# Mutating an antibody Fv against a DUF4145 domain-containing protein

The target is a DUF4145 domain-containing protein from unclassified Candidatus Peregrinibacteria.

Target sequence: MRKRILLHWEHVDLLKDPVRKVLEADKVLDQALAARGYKGSLGEKLQKAGPRFSDLDAVWRAHKLRNRIAHEPGADISASQSAAAVAAFHRAVSDLL

Starting Fv (chains H: and L:, each numbered sequentially; target residues have no prefix): VH: QVQLQQSGAELVRPGTSVKISCKASGYTSTSRSIGWVKQRPGHGLEWIGDIYFSDGETNYNEKFKGKATLTADTSSSTAYMQLSSLTSEDSAVYFCATGRPNPKYWGQGTTLTVSS VL: DIQMTQSSSSFSVSLGDRTTITCKASEDIESELAWFQQKPGNAPRLLISGASNLETGVPSRFSGSGSGKDYTLSITSLQTEDVATYYCQQSYGEVYTFGGGTKLEIK

Predicted structure:
Amino acid sequence: MRKRILLHWEHVDLLKDPVRKVLEADKVLDQALAARGYKGSLGEKLQKAGPRFSDLDAVWRAHKLRNRIAHEPGADISASQSAAAVAAFHRAVSDLL
Amino acid sequence: QVQLQQSGAELVRPGTSVKISCKASGYTSTSRSIGWVKQRPGHGLEWIGDIYFSDGETNYNEKFKGKATLTADTSSSTAYMQLSSLTSEDSAVYFCATGRPNPKYWGQGTTLTVSS
Amino acid sequence: DIQMTQSSSSFSVSLGDRTTITCKASEDIESELAWFQQKPGNAPRLLISGASNLETGVPSRFSGSGSGKDYTLSITSLQTEDVATYYCQQSYGEVYTFGGGTKLEIK
Repeated sequence: MRKRILLHWEHVDLLKDPVRKVLEADKVLDQALAARGYKGSLGEKLQKAGPRFSDLDAVWRAHKLRNRIAHEPGADISASQSAAAVAAFHRAVSDLL
Repeated sequence: QVQLQQSGAELVRPGTSVKISCKASGYTSTSRSIGWVKQRPGHGLEWIGDIYFSDGETNYNEKFKGKATLTADTSSSTAYMQLSSLTSEDSAVYFCATGRPNPKYWGQGTTLTVSS
Repeated sequence: DIQMTQSSSSFSVSLGDRTTITCKASEDIESELAWFQQKPGNAPRLLISGASNLETGVPSRFSGSGSGKDYTLSITSLQTEDVATYYCQQSYGEVYTFGGGTKLEIK
């Protein structure tokens, strides 16, 4: 479980496309939440797990960026926006491990 | 527990500006942003925007760009909303709120009356 | 912006009855939906988040369900203290939006 999540995160690090990095990092967070026994959509899991995160606002900002990407076909984000969101997801995953 | 204390009611004339404050106490790393909500009599709730204490980043509802300006003073844990060019449409109760994913902690509300 | 529609603006309900309040989003919000209760003179109170997660201290007679665009708040065994206006709110988009509200009254 912990090992699979860390390996999946290594894949996120290898991605070059800013959009793909954000989407994949969000999936790793969802996987980590599921491994902790949280059920439902990612939004439901984030609500329940909120107290576990050291910086819930950062996680939520990152998730909102992911939602914008999923909602708007062809959405373009900067490398710096992607890096900030991915860093927030990484911290959130680490808080769960 | 997080508590939000808002500044008092305001009675102002059209064309002026007002600044409403929201002081946060008891906050933790999970409550580092303040959102603002408008409620007119007989109307529902409208999200105006939010601001993060950590870096001052703002996110506005497009309807309120140019009307509302959000600022924050991290040292006093106080967020501010300035409303400009006031009209009778701005008469409402304004709430500040915090919490993610959804605003769990709310201020008591500030009544703004814009009257000529 | 994602629009939230509550089809009924008010209900009159008998004490002890079950009632449901519906909310429809203009697009799939992936269950990122909350329900709030508001009584006159007070700030809204968060009841349910993530479509179905009951907040601490909220009576178990409240429950939420739904997915995609369609969501429901249920109240079983209605009590006098449940007289209030209920709002749904989505947190999926960049900007939060609320439904128009549904007022519950006692017959």

All structures and binding effects here come from a computer model, not from measurement.

## L:Glu55Thr

The first template is the starting Fv, where L:Glu55 in CDR-L2 only grazes Gln47. Replacing it with threonine is predicted to be tolerated. L:Thr55 has no lasting target contact, so this position probably contributes little. The template stays.

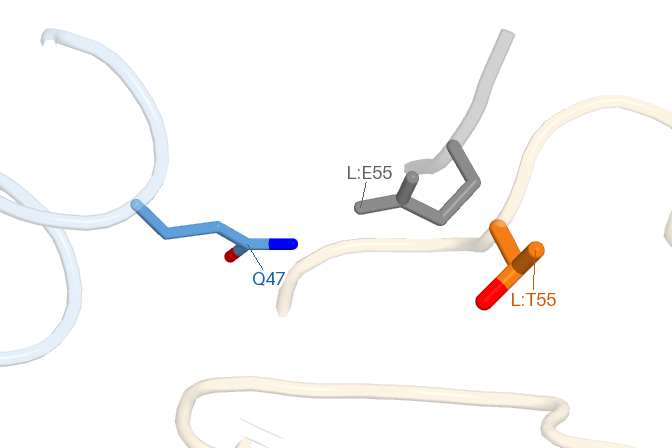
L:Glu55Thr near Gln47, with the old side chain in gray, the new one in orange and target residues in blue. Only one of the repeated predictions is pictured each time, with dashes for its possible hydrogen bonds; the text goes by what most predictions agree on, which may be fewer bonds.

## L:Asn53Gln/L:Tyr92Phe

L:Asn53 in CDR-L2 rests against Lys48. L:Tyr92 in CDR-L3 lies against Asn67 and His71, and its backbone hydrogen-bonds to Asn67. Predicted binding is about the same for this mutant, which is set aside. L:Gln53 hydrogen-bonds to Lys48, while L:Phe92 keeps the Asn67 contacts but loses His71. The two effects may be small or may cancel.

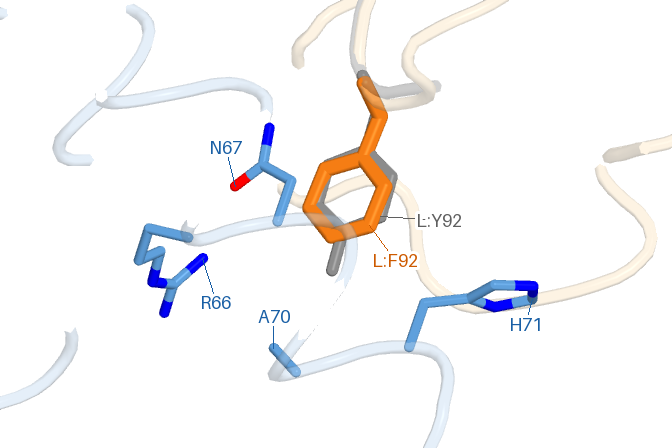
L:Tyr92Phe with Arg66, Asn67, Ala70 and His71.

## H:Pro101Ile

H:Pro101 in CDR-H3 sits against Gln47 and Trp60. Isoleucine here is predicted to be severely damaging, and the template is retained. The model cannot place the mutant reliably on the target. Proline's compact ring may provide a fit and a loop shape that another hydrophobic residue cannot.

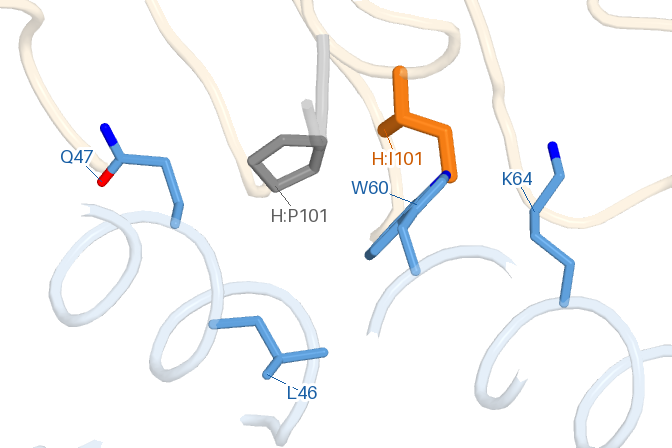
H:Pro101Ile laid onto the template's pose, with Leu46, Gln47, Trp60 and Lys64.

## L:Glu32Ile

L:Glu32 in CDR-L1 touches Gly43 and His63 and hydrogen-bonds to His63 and Asn67. The mutant falls far behind in the prediction and is dropped. No dependable pose emerges, plausibly because isoleucine sets a nonpolar group against side chains that need hydrogen-bond partners.

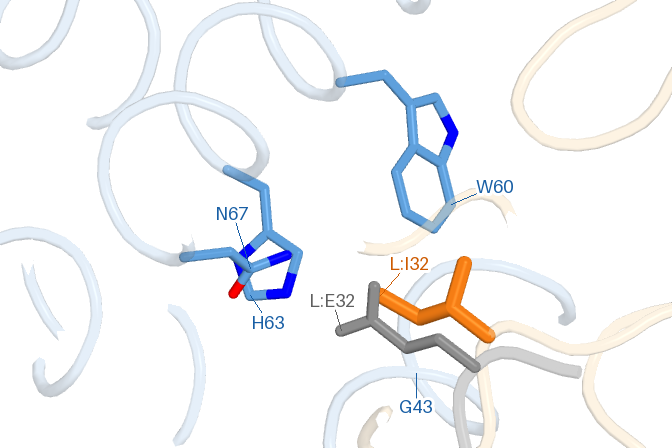
L:Glu32Ile with Gly43, Trp60, His63 and Asn67.

## H:Tyr52Trp

H:Tyr52 in CDR-H2 lies against Asp57 and Arg61. With tryptophan, predicted binding is weaker, so tyrosine stays. H:Trp52 touches the same residues, and H:Arg32 even gains a salt bridge to Asp57. The contacts do not explain the loss.

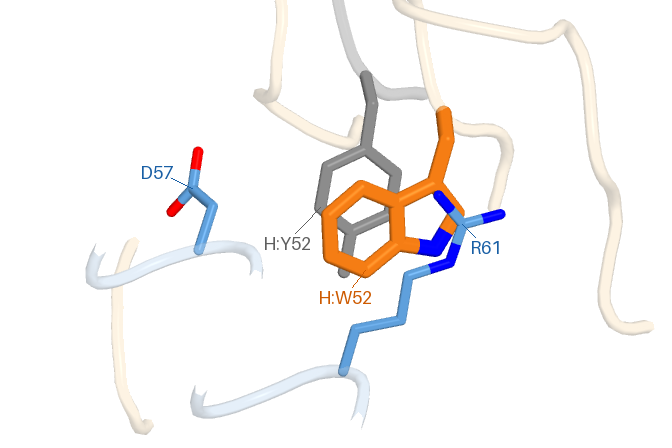
H:Tyr52Trp with Asp57 and Arg61.

## H:Pro101Gln

Glutamine replaces the proline that meets Gln47 and Trp60. This mutant is predicted to bind more weakly and is not kept. H:Gln101 retains only Trp60. H:Asn102 gains a hydrogen bond to Gln47, but H:Tyr52 loses Asp57, H:Arg100 loses Trp60, and H:Ser54 no longer bonds to Arg61. These scattered changes suggest that proline helps seat the heavy-chain loops.

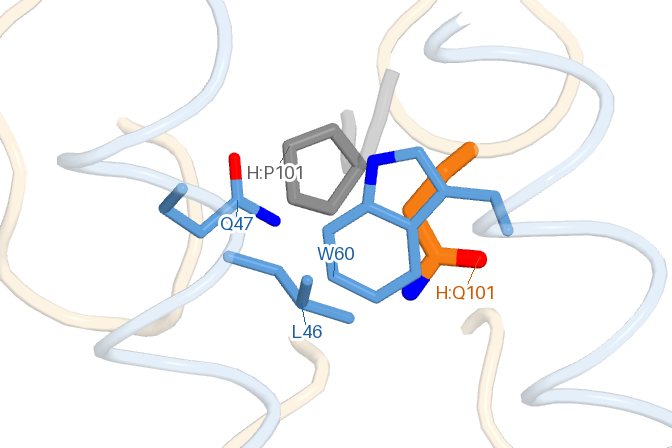
H:Pro101Gln with Leu46, Gln47 and Trp60.

## H:Tyr52Met/L:Tyr96His

H:Tyr52 contacts Asp57 and Arg61, and L:Tyr96 in CDR-L3 leans on Lys64. Together the mutations are predicted to be damaging, and both tyrosines remain. H:Met52 keeps the same partners, L:His96 hydrogen-bonds to Lys64, and the bond from H:Ser54 to Arg61 disappears. Tyrosine's shape may suit these long basic side chains better, but neither mutation can be singled out.

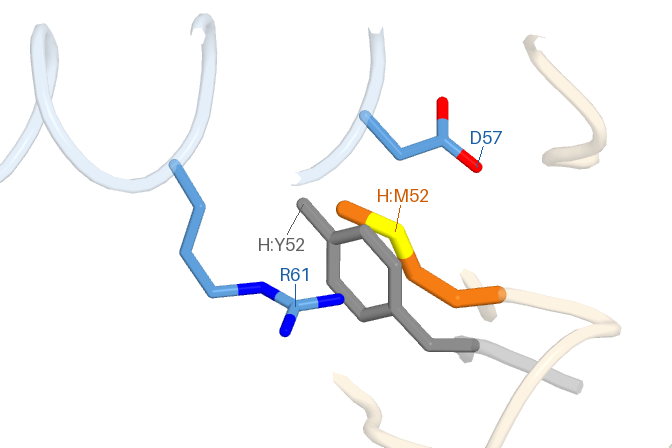
H:Tyr52Met with Asp57 and Arg61.

## L:Tyr92Asn

L:Tyr92 covers Asn67 and His71 and bonds to Asn67 through its backbone. Predicted binding is much weaker with asparagine, leaving the template unchanged. The mutant has no trustworthy pose. Since phenylalanine is tolerated in the earlier double mutant, the likely problem is the loss of a large, mostly nonpolar side chain.

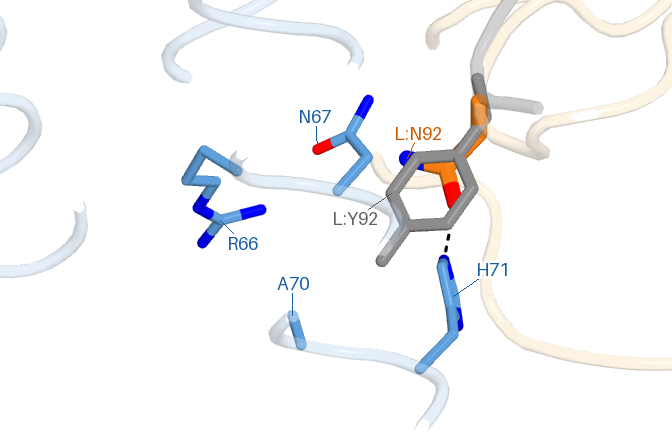
L:Tyr92Asn with Arg66, Asn67, Ala70 and His71.

## L:Gly93Ser

L:Gly93 in CDR-L3 makes a backbone hydrogen bond to Lys64. The serine mutant comes out ahead in the prediction and becomes the template. L:Ser93 only brushes Lys64, and H:Ser54 loses its bond to Arg61, so these contacts do not account for the gain. Serine is less flexible than glycine and may steady the loop.

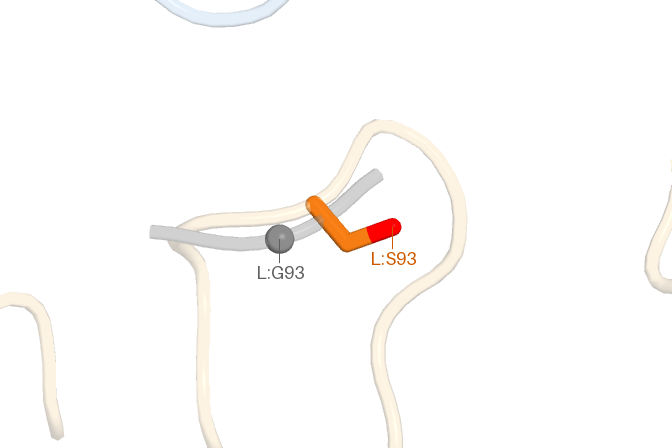
L:Gly93Ser, with no target residue near enough to be drawn.

## H:Thr30Val

H:Thr30 in CDR-H1 makes marginal contact with Leu56 and Asp57. The mutation is predicted to be damaging and is discarded. H:Val30 settles against Leu56, but H:Arg100 loses that residue. Lys64 also changes partners, leaving L:Tyr96 for a salt bridge with L:Glu32 and a backbone hydrogen bond with L:Ser91. The added hydrophobic contact seems to come at the cost of the wider fit.

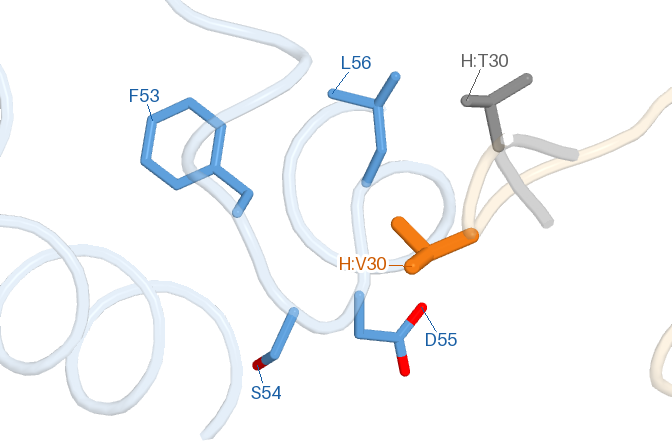
H:Thr30Val with Phe53, Ser54, Asp55 and Leu56.

## H:Arg100Gln

H:Arg100 in CDR-H3 lies along Leu56 and Trp60 and forms a salt bridge with Asp57, with its positive charge close to Lys64. Glutamine is predicted to be advantageous and enters the template. H:Gln100 keeps the Leu56 and Trp60 contacts and hydrogen-bonds to both Asp57 and Lys64, while L:Glu94 moves against Arg68. A neutral amide can pair with either charge, and relief from repulsion probably outweighs the lost salt bridge.

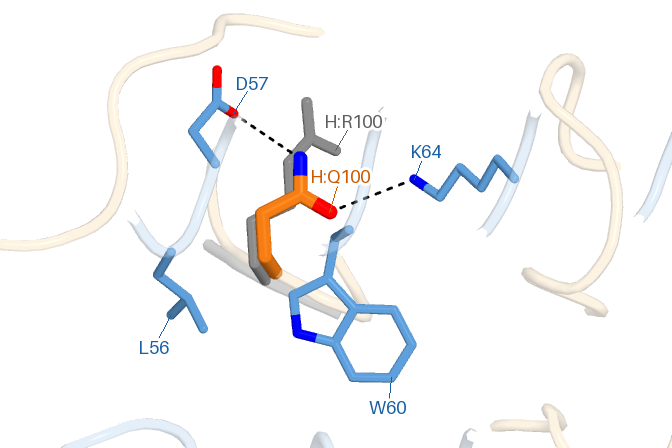
H:Arg100Gln with Leu56, Asp57, Trp60 and Lys64.

## H:Glu57Gly/L:Asn53Thr

In the current template, H:Glu57 in CDR-H2 rests against Arg61, and L:Asn53 hardly reaches Gln47 and Lys48. The double mutant is predicted to bind more tightly, and both mutations are carried forward. H:Gly57 has little contact with Arg61, while L:Thr53 fits against Gln47. That contact could help, as could extra room in CDR-H2, but the contributions cannot be separated.

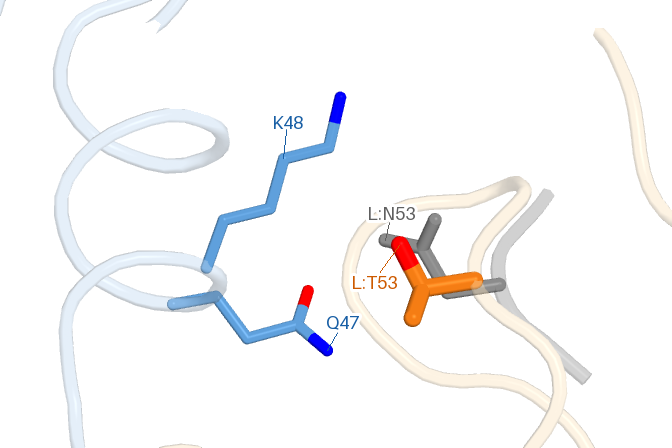
L:Asn53Thr with Gln47 and Lys48.

## H:Asp55Asn

H:Asp55 in CDR-H2 forms a salt bridge with Arg61. The prediction puts the asparagine mutant far behind, so aspartate stays. H:Asn55 holds no stable target contact, and L:Glu32 loses Gly43. The two side chains are nearly the same size, which points to the negative charge as the important feature, perhaps especially now that nearby H:Glu57 is gone.

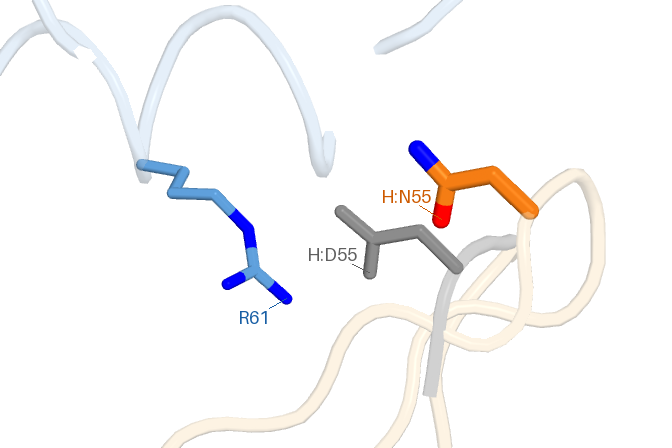
H:Asp55Asn with Arg61.

## H:Ser33Val

H:Ser33 in CDR-H1 hydrogen-bonds to Asp57 through both backbone and side chain. Predicted binding is stronger with valine, and this mutant becomes the template. H:Val33 only skims Asp57, so direct contacts offer no explanation. The branched side chain may support the loop while H:Ser31, H:Arg32 and H:Gln100 supply hydrogen bonds to Asp57.

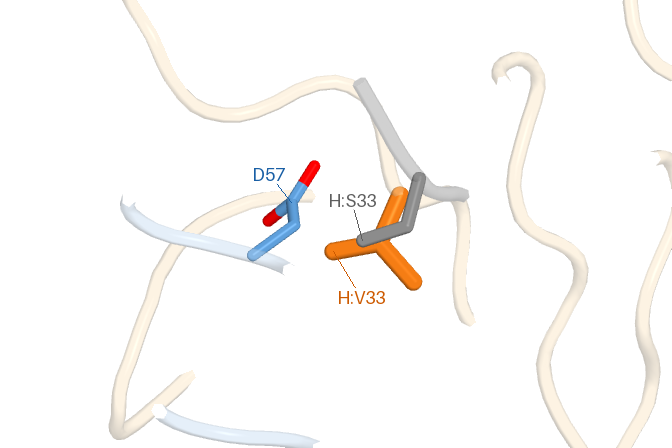
H:Ser33Val with Asp57.

## H:Pro101Thr

H:Pro101 still contacts Gln47 and Trp60. The threonine mutant comes out behind in the prediction and is not adopted. H:Thr101 keeps Trp60 and hydrogen-bonds to Lys64, and H:Asn102 bonds to Gln47. However, H:Gln100 gives up Asp57 and bonds to Trp60, and the L:Gly50 backbone releases Gln47. As with isoleucine and glutamine, the likely cost is the loop geometry that proline maintains.

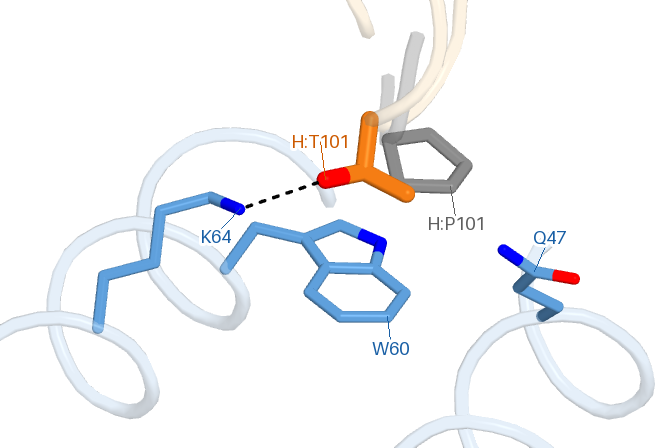
H:Pro101Thr with Gln47, Trp60 and Lys64.

## L:Glu94Ser

L:Glu94 in CDR-L3 touches Lys64 and Arg68 and forms a salt bridge with the latter. Serine is predicted to be tolerated but brings no clear gain, so the template stands. L:Ser94 has only faint contact with Lys64, and L:Thr53 regains contact with Gln47. The Arg68 salt bridge appears dispensable, perhaps because water competes for both charges.

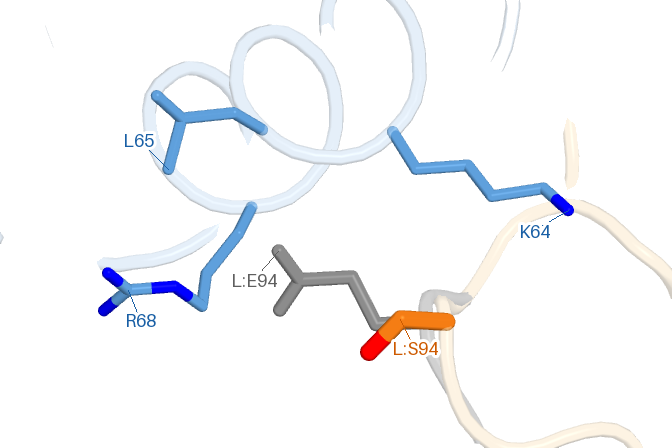
L:Glu94Ser with Lys64, Leu65 and Arg68.

## L:Tyr92Met

L:Tyr92 lies against Asn67 and His71, bonding to the Asn67 residue through its backbone and now also hydrogen-bonding to His71. Methionine leaves predicted binding essentially unchanged, and tyrosine is retained. L:Met92 keeps the backbone bond and touches both residues, losing only the hydrogen bond to His71, which L:Glu30 now contacts. Together with the phenylalanine and asparagine mutants, this suggests that nonpolar bulk matters more than an aromatic ring or hydroxyl.

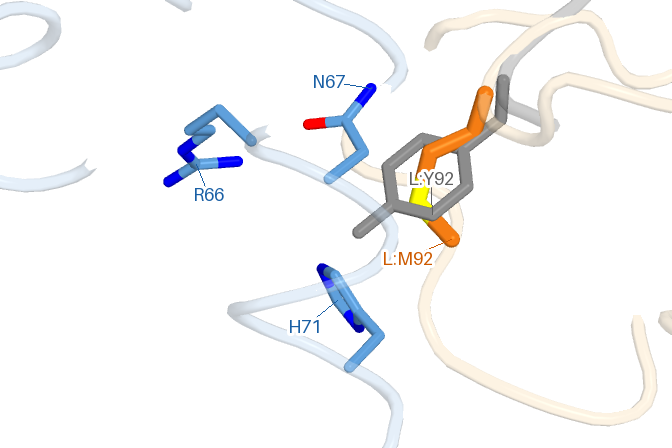
L:Tyr92Met with Arg66, Asn67 and His71.

## H:Ser33Val/H:Glu57Gly/H:Arg100Gln/L:Asn53Thr/L:Gly93Ser

The last template, carrying these mutations, is the best design overall. It is predicted to bind much more tightly than the starting Fv, and its interface is modelled with confidence.

Final sequence: VH: QVQLQQSGAELVRPGTSVKISCKASGYTSTSRVIGWVKQRPGHGLEWIGDIYFSDGGTNYNEKFKGKATLTADTSSSTAYMQLSSLTSEDSAVYFCATGQPNPKYWGQGTTLTVSS VL: DIQMTQSSSSFSVSLGDRTTITCKASEDIESELAWFQQKPGNAPRLLISGASTLETGVPSRFSGSGSGKDYTLSITSLQTEDVATYYCQQSYSEVYTFGGGTKLEIK

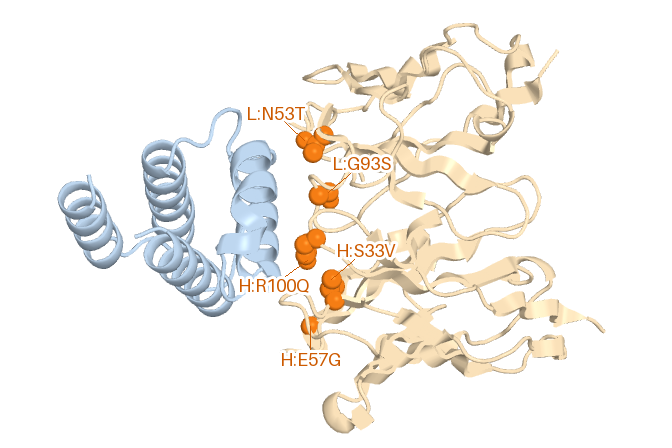
The final complex, with the target in pale blue, the binder in pale orange and side chains that differ from the start as orange spheres.

## What the predictions favor against this target

The site is mostly helical and rich in basic residues. On the heavy chain, the predictions favor a negative charge at H:55 for Arg61, with tyrosine at H:52 alongside. They favor proline at H:101 against Gln47 and Trp60, and neutral glutamine at H:100, where one side chain meets Leu56 and Trp60 between oppositely charged Asp57 and Lys64.

On the light chain, they favor glutamate at L:32 to hydrogen-bond with His63 and Asn67, and a large, mostly nonpolar residue at L:92 against Asn67 and His71. L:Tyr96 contacts Lys64, though it is never mutated alone. Valine at H:33 and serine at L:93 help, possibly by shaping their loops, and H:Gly57 and L:Thr53 are favored as a pair. L:55 and L:94 each tolerate a small polar residue.

The predictions argue against neutralizing H:Asp55, replacing H:Pro101, enlarging H:Tyr52, placing a positive charge at H:100 beside Lys64, putting hydrophobic residues at L:32 or H:30, and putting a short polar residue at L:92. Salt bridges differ in value: the one from H:Asp55 to Arg61 appears crucial, while the one to Arg68 can go with little predicted effect.